User: The target is a general stress protein from Bacillaceae: MNKQQLEEKVHQILDNYQIGTLASIKDNKPFSRYMTFFHEGLHLYSATNKDTHKVEDLKENNQVHILIGFEHKGLQDSYLEIEGKAEVKESSDMKQKVWNNDLEPWFEGPDDPNYVVLDITPTEIRLMNERDHQPHVLEI

The starting minibinder is: SSEEEIKRRADAHARFFKKLMEQQLKLSKDPKTPKTVEEIYRRLMPKAIGLFFEQYPLSDEEKREKAKRMLELLKERFEKVLEEEIEKVLS

Computed backbone of the complex, before any changes:
């Protein structure tokens, strides 16, 4: 698989799956939770409530890991392991950029004072469970 | 945080969940049957509930009461989405 084919498959998975897990670190211990992810190219965004523990934890240690894709039933379903760094963004410009109607369950609008953006820069993306039974690594 | 606000948010959760259900059904290589819809629901619904709990910390009694009411409405609405998606594959 060449780099262009790998990037296309990565984009396809990010287009097809919105819910994944985000792992973060607090006091040298991992914690994870389900989150909704959006993307622009290979760059990732999520939205969260500023009053959650994950926001304070990410300000202390910005390293994250994401699992996204893979339905349990699909033996041929690929998924992504994404290593990255998350920054909490509270600016109006960033909140407007990321806002979409899929966030209406949790927030009143792009100006909701509890709405903040997780701006996630991937450093490594692994495409897993491909038919050749090998991980494919995209270094960024 | 009126009952109307809670119902509006529950409806928004249901619309998002329905969108995800339909997307996963469209992507599935399995036959479009009630069994396939139920399998997608079983896998997707806990993730959607996990998303809900992640955004509604239960440290405050008012937040806890609102979360309980929201969860009741989500259960009802997600089950309705399941029924609607099953009807679609039967028609």
């Amino acid at each position: 698989m060449n780099k262009q084919q790998l990037e296309e498959k990565v984009h396809q998975i990010l287009d097809n799956y919105q819910i994944g897990t985000l792992a973060s670190i607090k006091d040298n211990k991992p914690f994870s939770r389900y989150m909704t992810f959006f993307h622009e190219g290979l760059h990732l965004y999520s939205a969260t409530n500023k009053d959650t523990h994950k926001v304070e934890d990410l300000k202390e240690n910005n390293q994250v890991h994401i699992l996204i894709g893979f339905e349990h039933k699909g033996l041929q379903d690929s998924y992504l392991e994404i290593e990255g760094k998350a920054e909490v963004k509270e600016s109006s410009d960033m909140k407007q950029k990321v806002w979409n109607n899929d966030l209406e369950p949790w927030f009143e609008g792009p100006d909701d004072p509890n709405y903040v953006v997780l701006d996630i820069t991937p450093t490594e993306i692994r495409l897993m469970n491909e038919r050749d039974h090998q991980p494919h690594v995209l270094e960024i | 945080s009126s009952e109307e606000e809670i119902k509006r948010r529950a409806d928004a959760h249901a619309r998002f969940f329905k969108k995800l259900m339909e997307q996963q059904l469209k992507l599935s290589k399995d036959p479009k049957t009630p069994k396939t819809v139920e399998e997608i629901y079983r896998r997707l619904m806990p993730k959607a509930i996990g998303l809900f709990f992640e955004q509604y910390p239960l440290s405050d009694e008012e937040k806890r009461e609102k979360a309980k009411r929201m969860l009741e409405l989500l259960k009802e609405r997600f089950e309705k989405v399941l029924e609607e998606e099953i009807e679609k594959v039967l028609s």

How does it sit on the target?

Reply: Two helices form the interface. On the first, binder R9 hydrogen-bonds to the backbone of target P105 and W106 and pairs with E108, while binder L20, Q23, Q24 and L27 follow target residues D15 to I19. On the second, binder L51 rests against a hydrophobic patch of target I19, Y34, M35 and W106. All structures and binding effects here are predictions, not experimental findings. Each step builds on the best design so far, the reference.

User: Does Q24E/R43K/L51F improve recognition of the target?

Reply: No, predicted recognition worsens greatly. In the reference, Q24 hydrogen-bonds to the target's N16 backbone, R43 leans on target H72, and L51 covers the patch. The variant cannot be placed reliably, so its contacts are unknown, though phenylalanine may be too bulky.

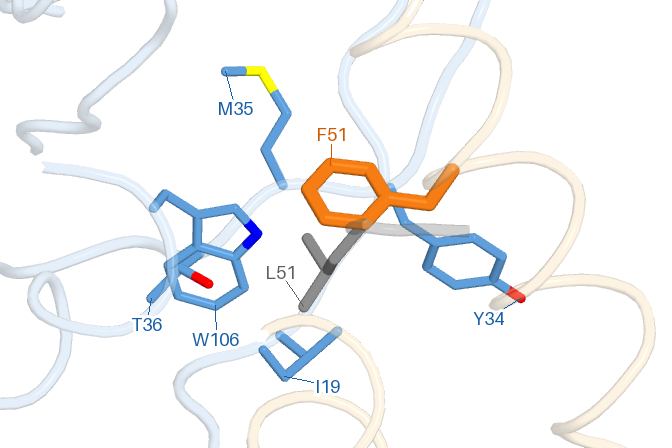
L51F beside target I19, Y34, M35 and W106, with the old side chain gray, the new one orange and target residues blue. The close-ups each come from a single predicted structure, whose polar contacts are dashed; the text goes by what most predictions agree on, which may be fewer bonds.

User: Does L27V/D30E/L51K compromise binding relative to the reference?

Reply: Yes, predicted binding falls steeply. V27 only grazes target N16, and loop residue E30 keeps the salt bridge to target K73. K51 stays on the patch but loses target I19, and a charge among hydrophobic groups is probably costly.

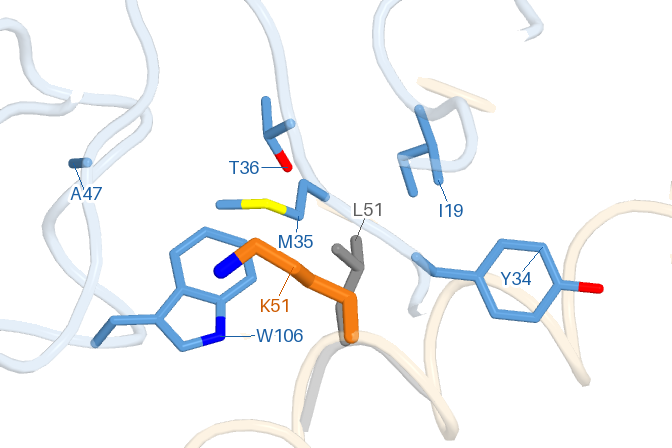
L51K with target I19, Y34, M35, T36 and W106.

User: Explain what R9Y/H13F/R43S does to binding.

Reply: It is expected to impair binding. Y9 loses arginine's hydrogen bonds and salt bridge. F13 still meets target P105 and W106, but its ring cannot donate histidine's hydrogen bond, and S43 hardly reaches target H72.

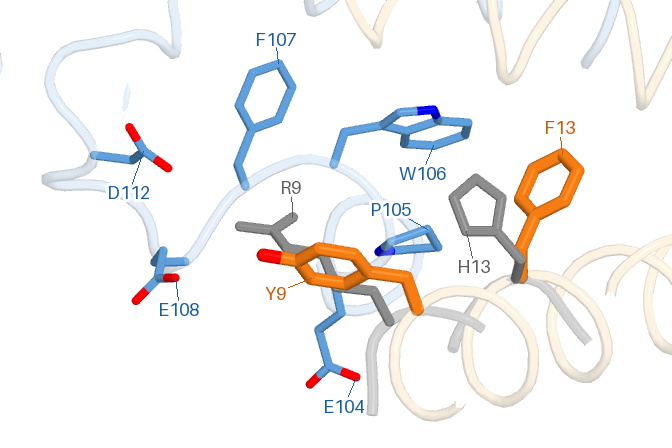
R9Y/H13F with target P105, W106 and E108.

User: Is the target better recognized with R9E/A12T/L20Y?

Reply: No, modelled recognition is far worse. Y20 adds a hydrogen bond to the target's I19 backbone, but T12 loses target E104 and E9 has no lasting contact. This acidic target loop plausibly repels glutamate.

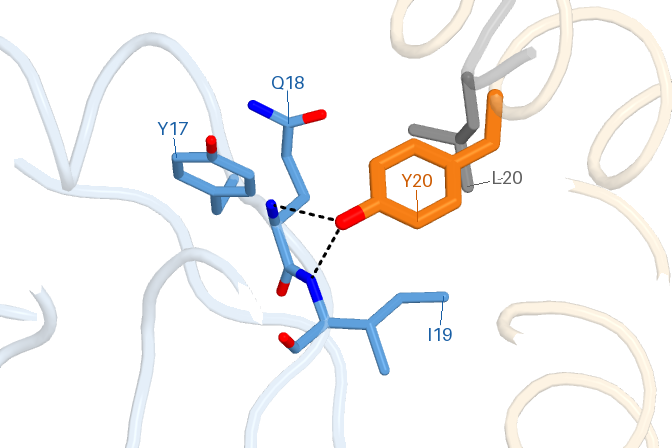
L20Y with target Y17, Q18 and I19.

User: Does R9L/Q23L/L27S weaken binding?

Reply: Yes, a large loss is predicted, with no dependable placement of the binder. Leucine side chains cannot replace the hydrogen bonds of R9, or those of Q23 to target D15 and Q18. Serine also offers target N16 less surface.

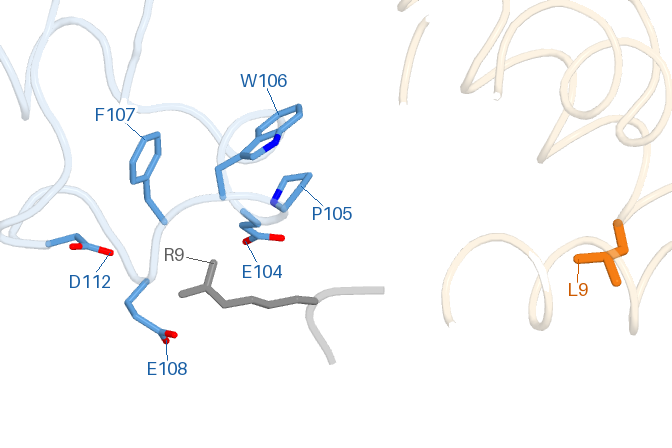
R9L laid onto the earlier design's pose, with target P105, W106 and E108.

User: What does L20F/E39D/L44F do to binding?

Reply: It severely impairs predicted binding. L20 lies against target Q18 and I19, whereas F20 merely brushes Q18, suggesting that the ring fits poorly. On the second helix, D39 and F44 lose faint contacts with target K73 and I19, respectively.

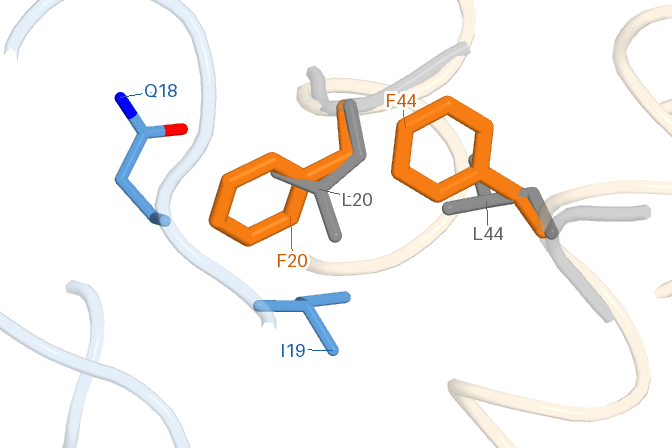
L20F/L44F with target Q18 and I19.

User: Does R9N/L27V/L51R confer improved recognition?

Reply: No, computed recognition drops sharply, and the binder shifts. V27 still meets target N16, but N9 keeps only the bond to target P105. R51 leaves the patch for target N49, perhaps because its charge prefers polar surroundings.

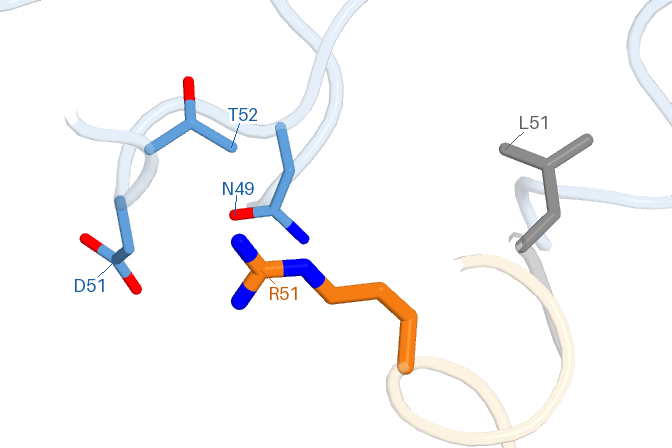
L51R with target N49, D51 and T52, the old binder laid onto the new pose.

User: Does A12G/E39S/L44E compromise binding?

Reply: Yes, predicted binding declines. Without alanine's methyl group, G12 scarcely meets target E104 and P105, and glycine may also loosen the helix. S39 has no stable partner, while E44 brings a negative charge near target E71.

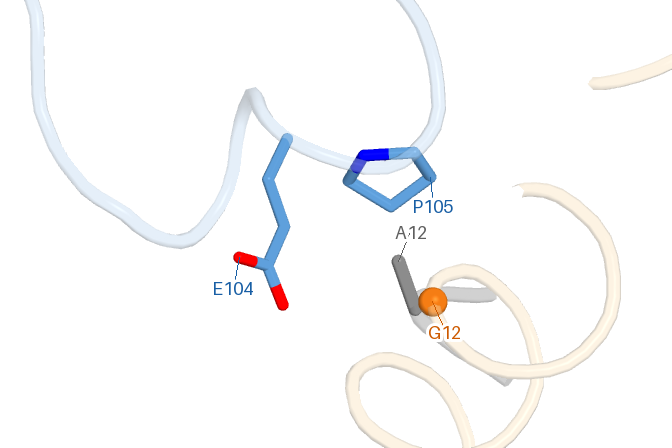
A12G with target E104 and P105.

User: Explain the effect of Q24A/R43K/L51M.

Reply: Modelled binding is much weaker. A24 loses target N16 and Y17, and K43 only skims target H72. M51 keeps the whole patch and adds target T36, so the damage may lie elsewhere, although this step cannot separate the mutations.

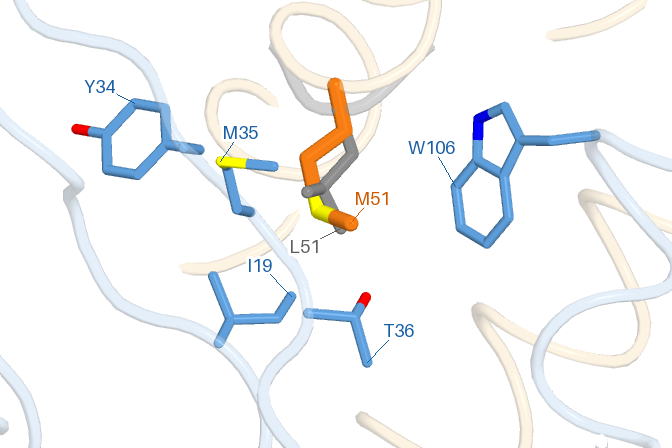
L51M with target I19, Y34, M35, T36 and W106.

User: Does R9V/Q24G/D30Q improve recognition?

Reply: No, predicted recognition worsens, so the starting design remains the reference. V9 and Q30 give up the salt bridges to target E108 and K73. V9 and G24 also lose hydrogen bonds to the target backbone, probably leaving the first helix less well anchored.

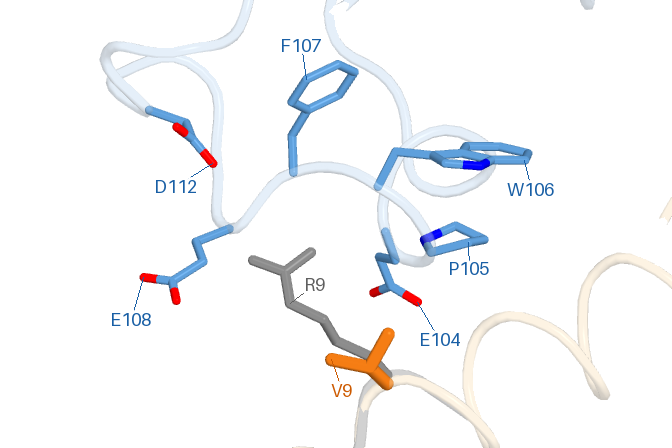
R9V with target P105, W106 and E108.

User: Does H13S/F16L/L51V compromise binding relative to the reference?

Reply: No, it is a predicted improvement and becomes the reference. S13 still touches target P105 but loses the hydrogen bond and the W106 contact. L16 retains target D102 and W106, V51 retains the patch, and binder F52 now settles against target W106. The smaller side chains may let the helices seat better, but none can be credited alone.

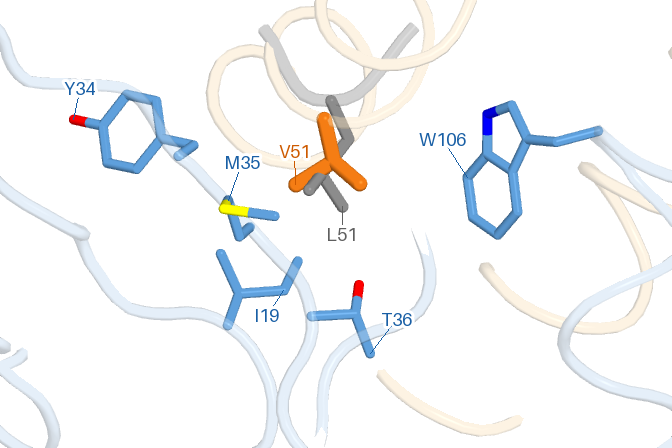
L51V with target I19, Y34, M35 and W106.

User: What does R8E/E54R/S59T do to binding?

Reply: It greatly impairs computed binding. In the reference, binder E54 forms salt bridges with target R33 and K54. Arginine loses both and is probably repelled by R33. E8 and T59 make no lasting contact, and binder R9 loses its pairing with target E108.

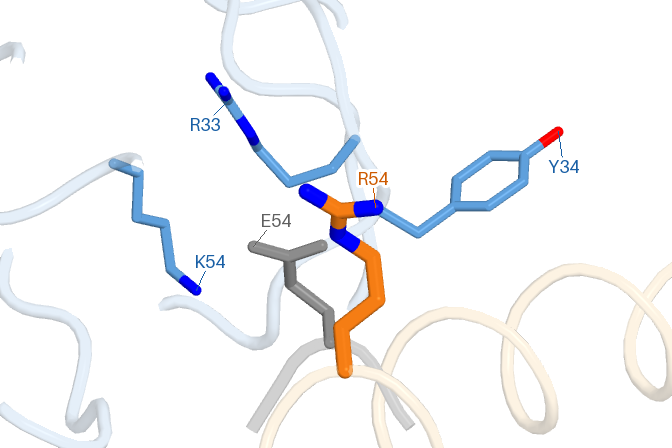
E54R with target R33, Y34 and K54.

User: Does R9Y/R43M/F52M give better recognition?

Reply: No, recognition is predicted to worsen. Y9 lies against target P105 and W106 and hydrogen-bonds to the latter, but cannot form the E108 salt bridge. M52 loses target P105 and the backbone hydrogen bond to W106. Closer contact of M43 with target E71 and H72 apparently does not compensate.

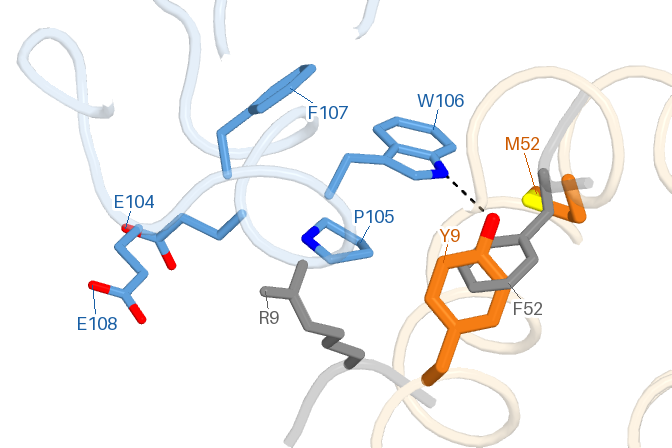
R9Y/F52M with target P105, W106 and E108.

User: Does E22L/Q23K/L27V weaken binding?

Reply: No, predicted binding improves, and these mutations join the reference. K23 preserves the hydrogen bonds to target Q18 and the D15 backbone, V27 rests on target N16 as leucine does, and L22 has no steady partner. Lysine might suit the nearby acidic D15, but the contacts do not explain the gain.

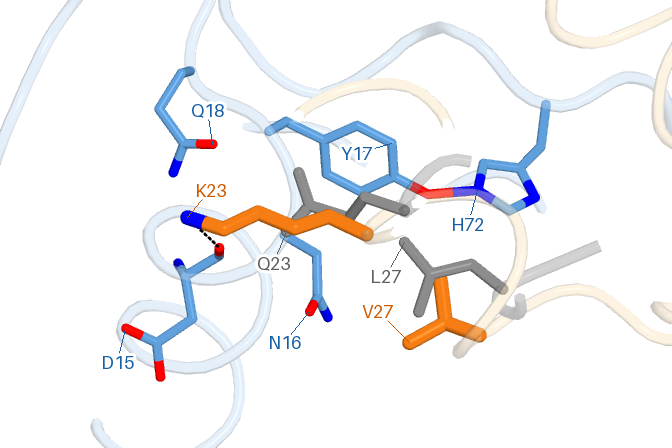
Q23K/L27V with target D15, N16 and Q18.

User: Explain how R9K/T33V/K35E affects binding.

Reply: It impairs modelled binding. K9 keeps the salt bridge to target E108 but loses the bonds to the P105 and W106 backbone. Binder positions 33 and 35 have no stable contact before or after, which suggests that arginine's branched hydrogen-bonding tip matters beyond its charge.

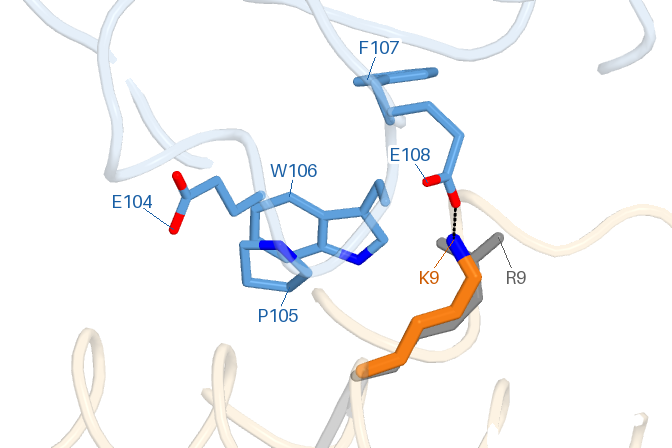
R9K with target P105, W106 and E108.

User: Does K23Y/K47L/P57I improve recognition?

Reply: No, expected recognition is far poorer. Y23 loses both of lysine's hydrogen bonds, and I57 loses proline's contact with target N49. L47 keeps target Y34 and gains F70, but gives up I19 and a salt bridge to E71. Lysine probably suits this spot by offering both a hydrocarbon stem and a charge.

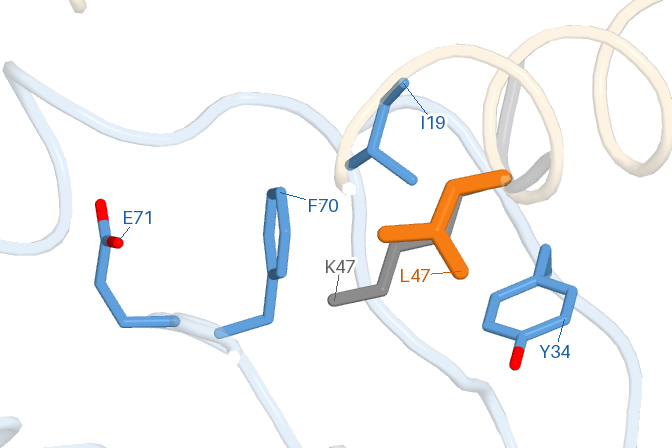
K47L with target I19, Y34, F70 and E71.

User: Does E39W/F52Y/E54D compromise binding?

Reply: Yes, the predicted loss is large. W39 gains contact with target E71, but Y52 loses target P105 and W106, and D54 loses target R33 and K54. Tyrosine's hydroxyl may not fit, and aspartate may be too short.

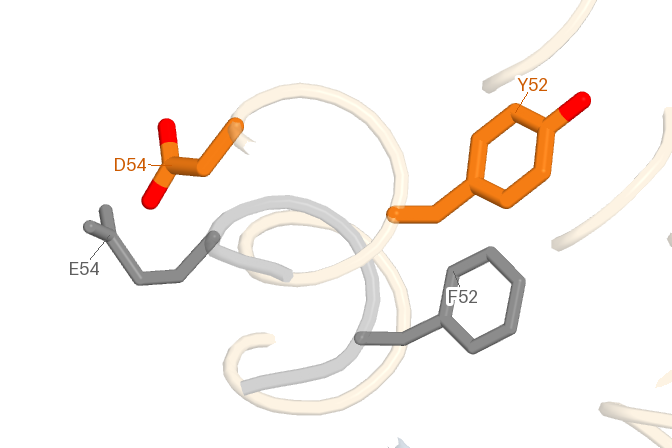
E54D/F52Y, with the old binder laid onto the new pose and no target residue near enough to draw.

User: Which design is best overall?

Reply: The starting design plus H13S/F16L/E22L/Q23K/L27V/L51V has the best predicted binding, with a confidently modelled interface: SSEEEIKRRADASARLFKKLMLKQLKVSKDPKTPKTVEEIYRRLMPKAIGVFFEQYPLSDEEKREKAKRMLELLKERFEKVLEEEIEKVLS

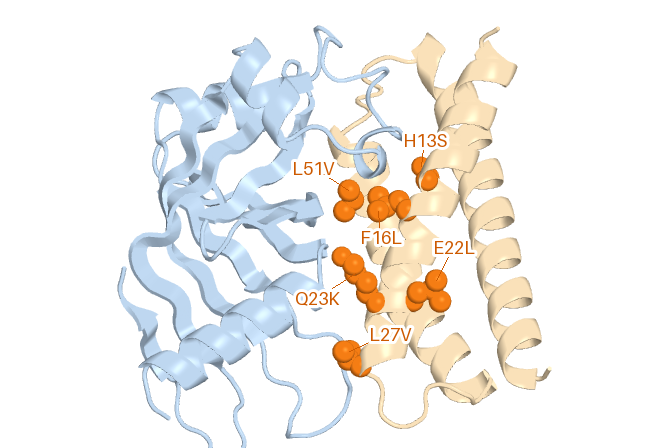
The final complex, with the target pale blue, the binder pale orange and side chains that differ from the start as orange spheres.

User: What does this target want from a binder?

Reply: On the first helix, the predictions favor arginine at 9, which engages both the target's P105 and W106 backbone and E108. They also favor small residues at 12 and 13 beside target P105, leucines at 16 and 20, and a hydrogen-bond donor at 23 for target D15 and Q18.

On the second helix, they favor a compact hydrophobic residue such as valine at 51, with phenylalanine at 52 against target W106. On either side, lysine at 47 pairs with target E71, and glutamate at 54 with target K54.

They argue against charge at binder position 51, aromatic rings at 20, glycine at 12, and shortening or reversing the acid at 54. Because every step combines mutations, each preference remains an inference.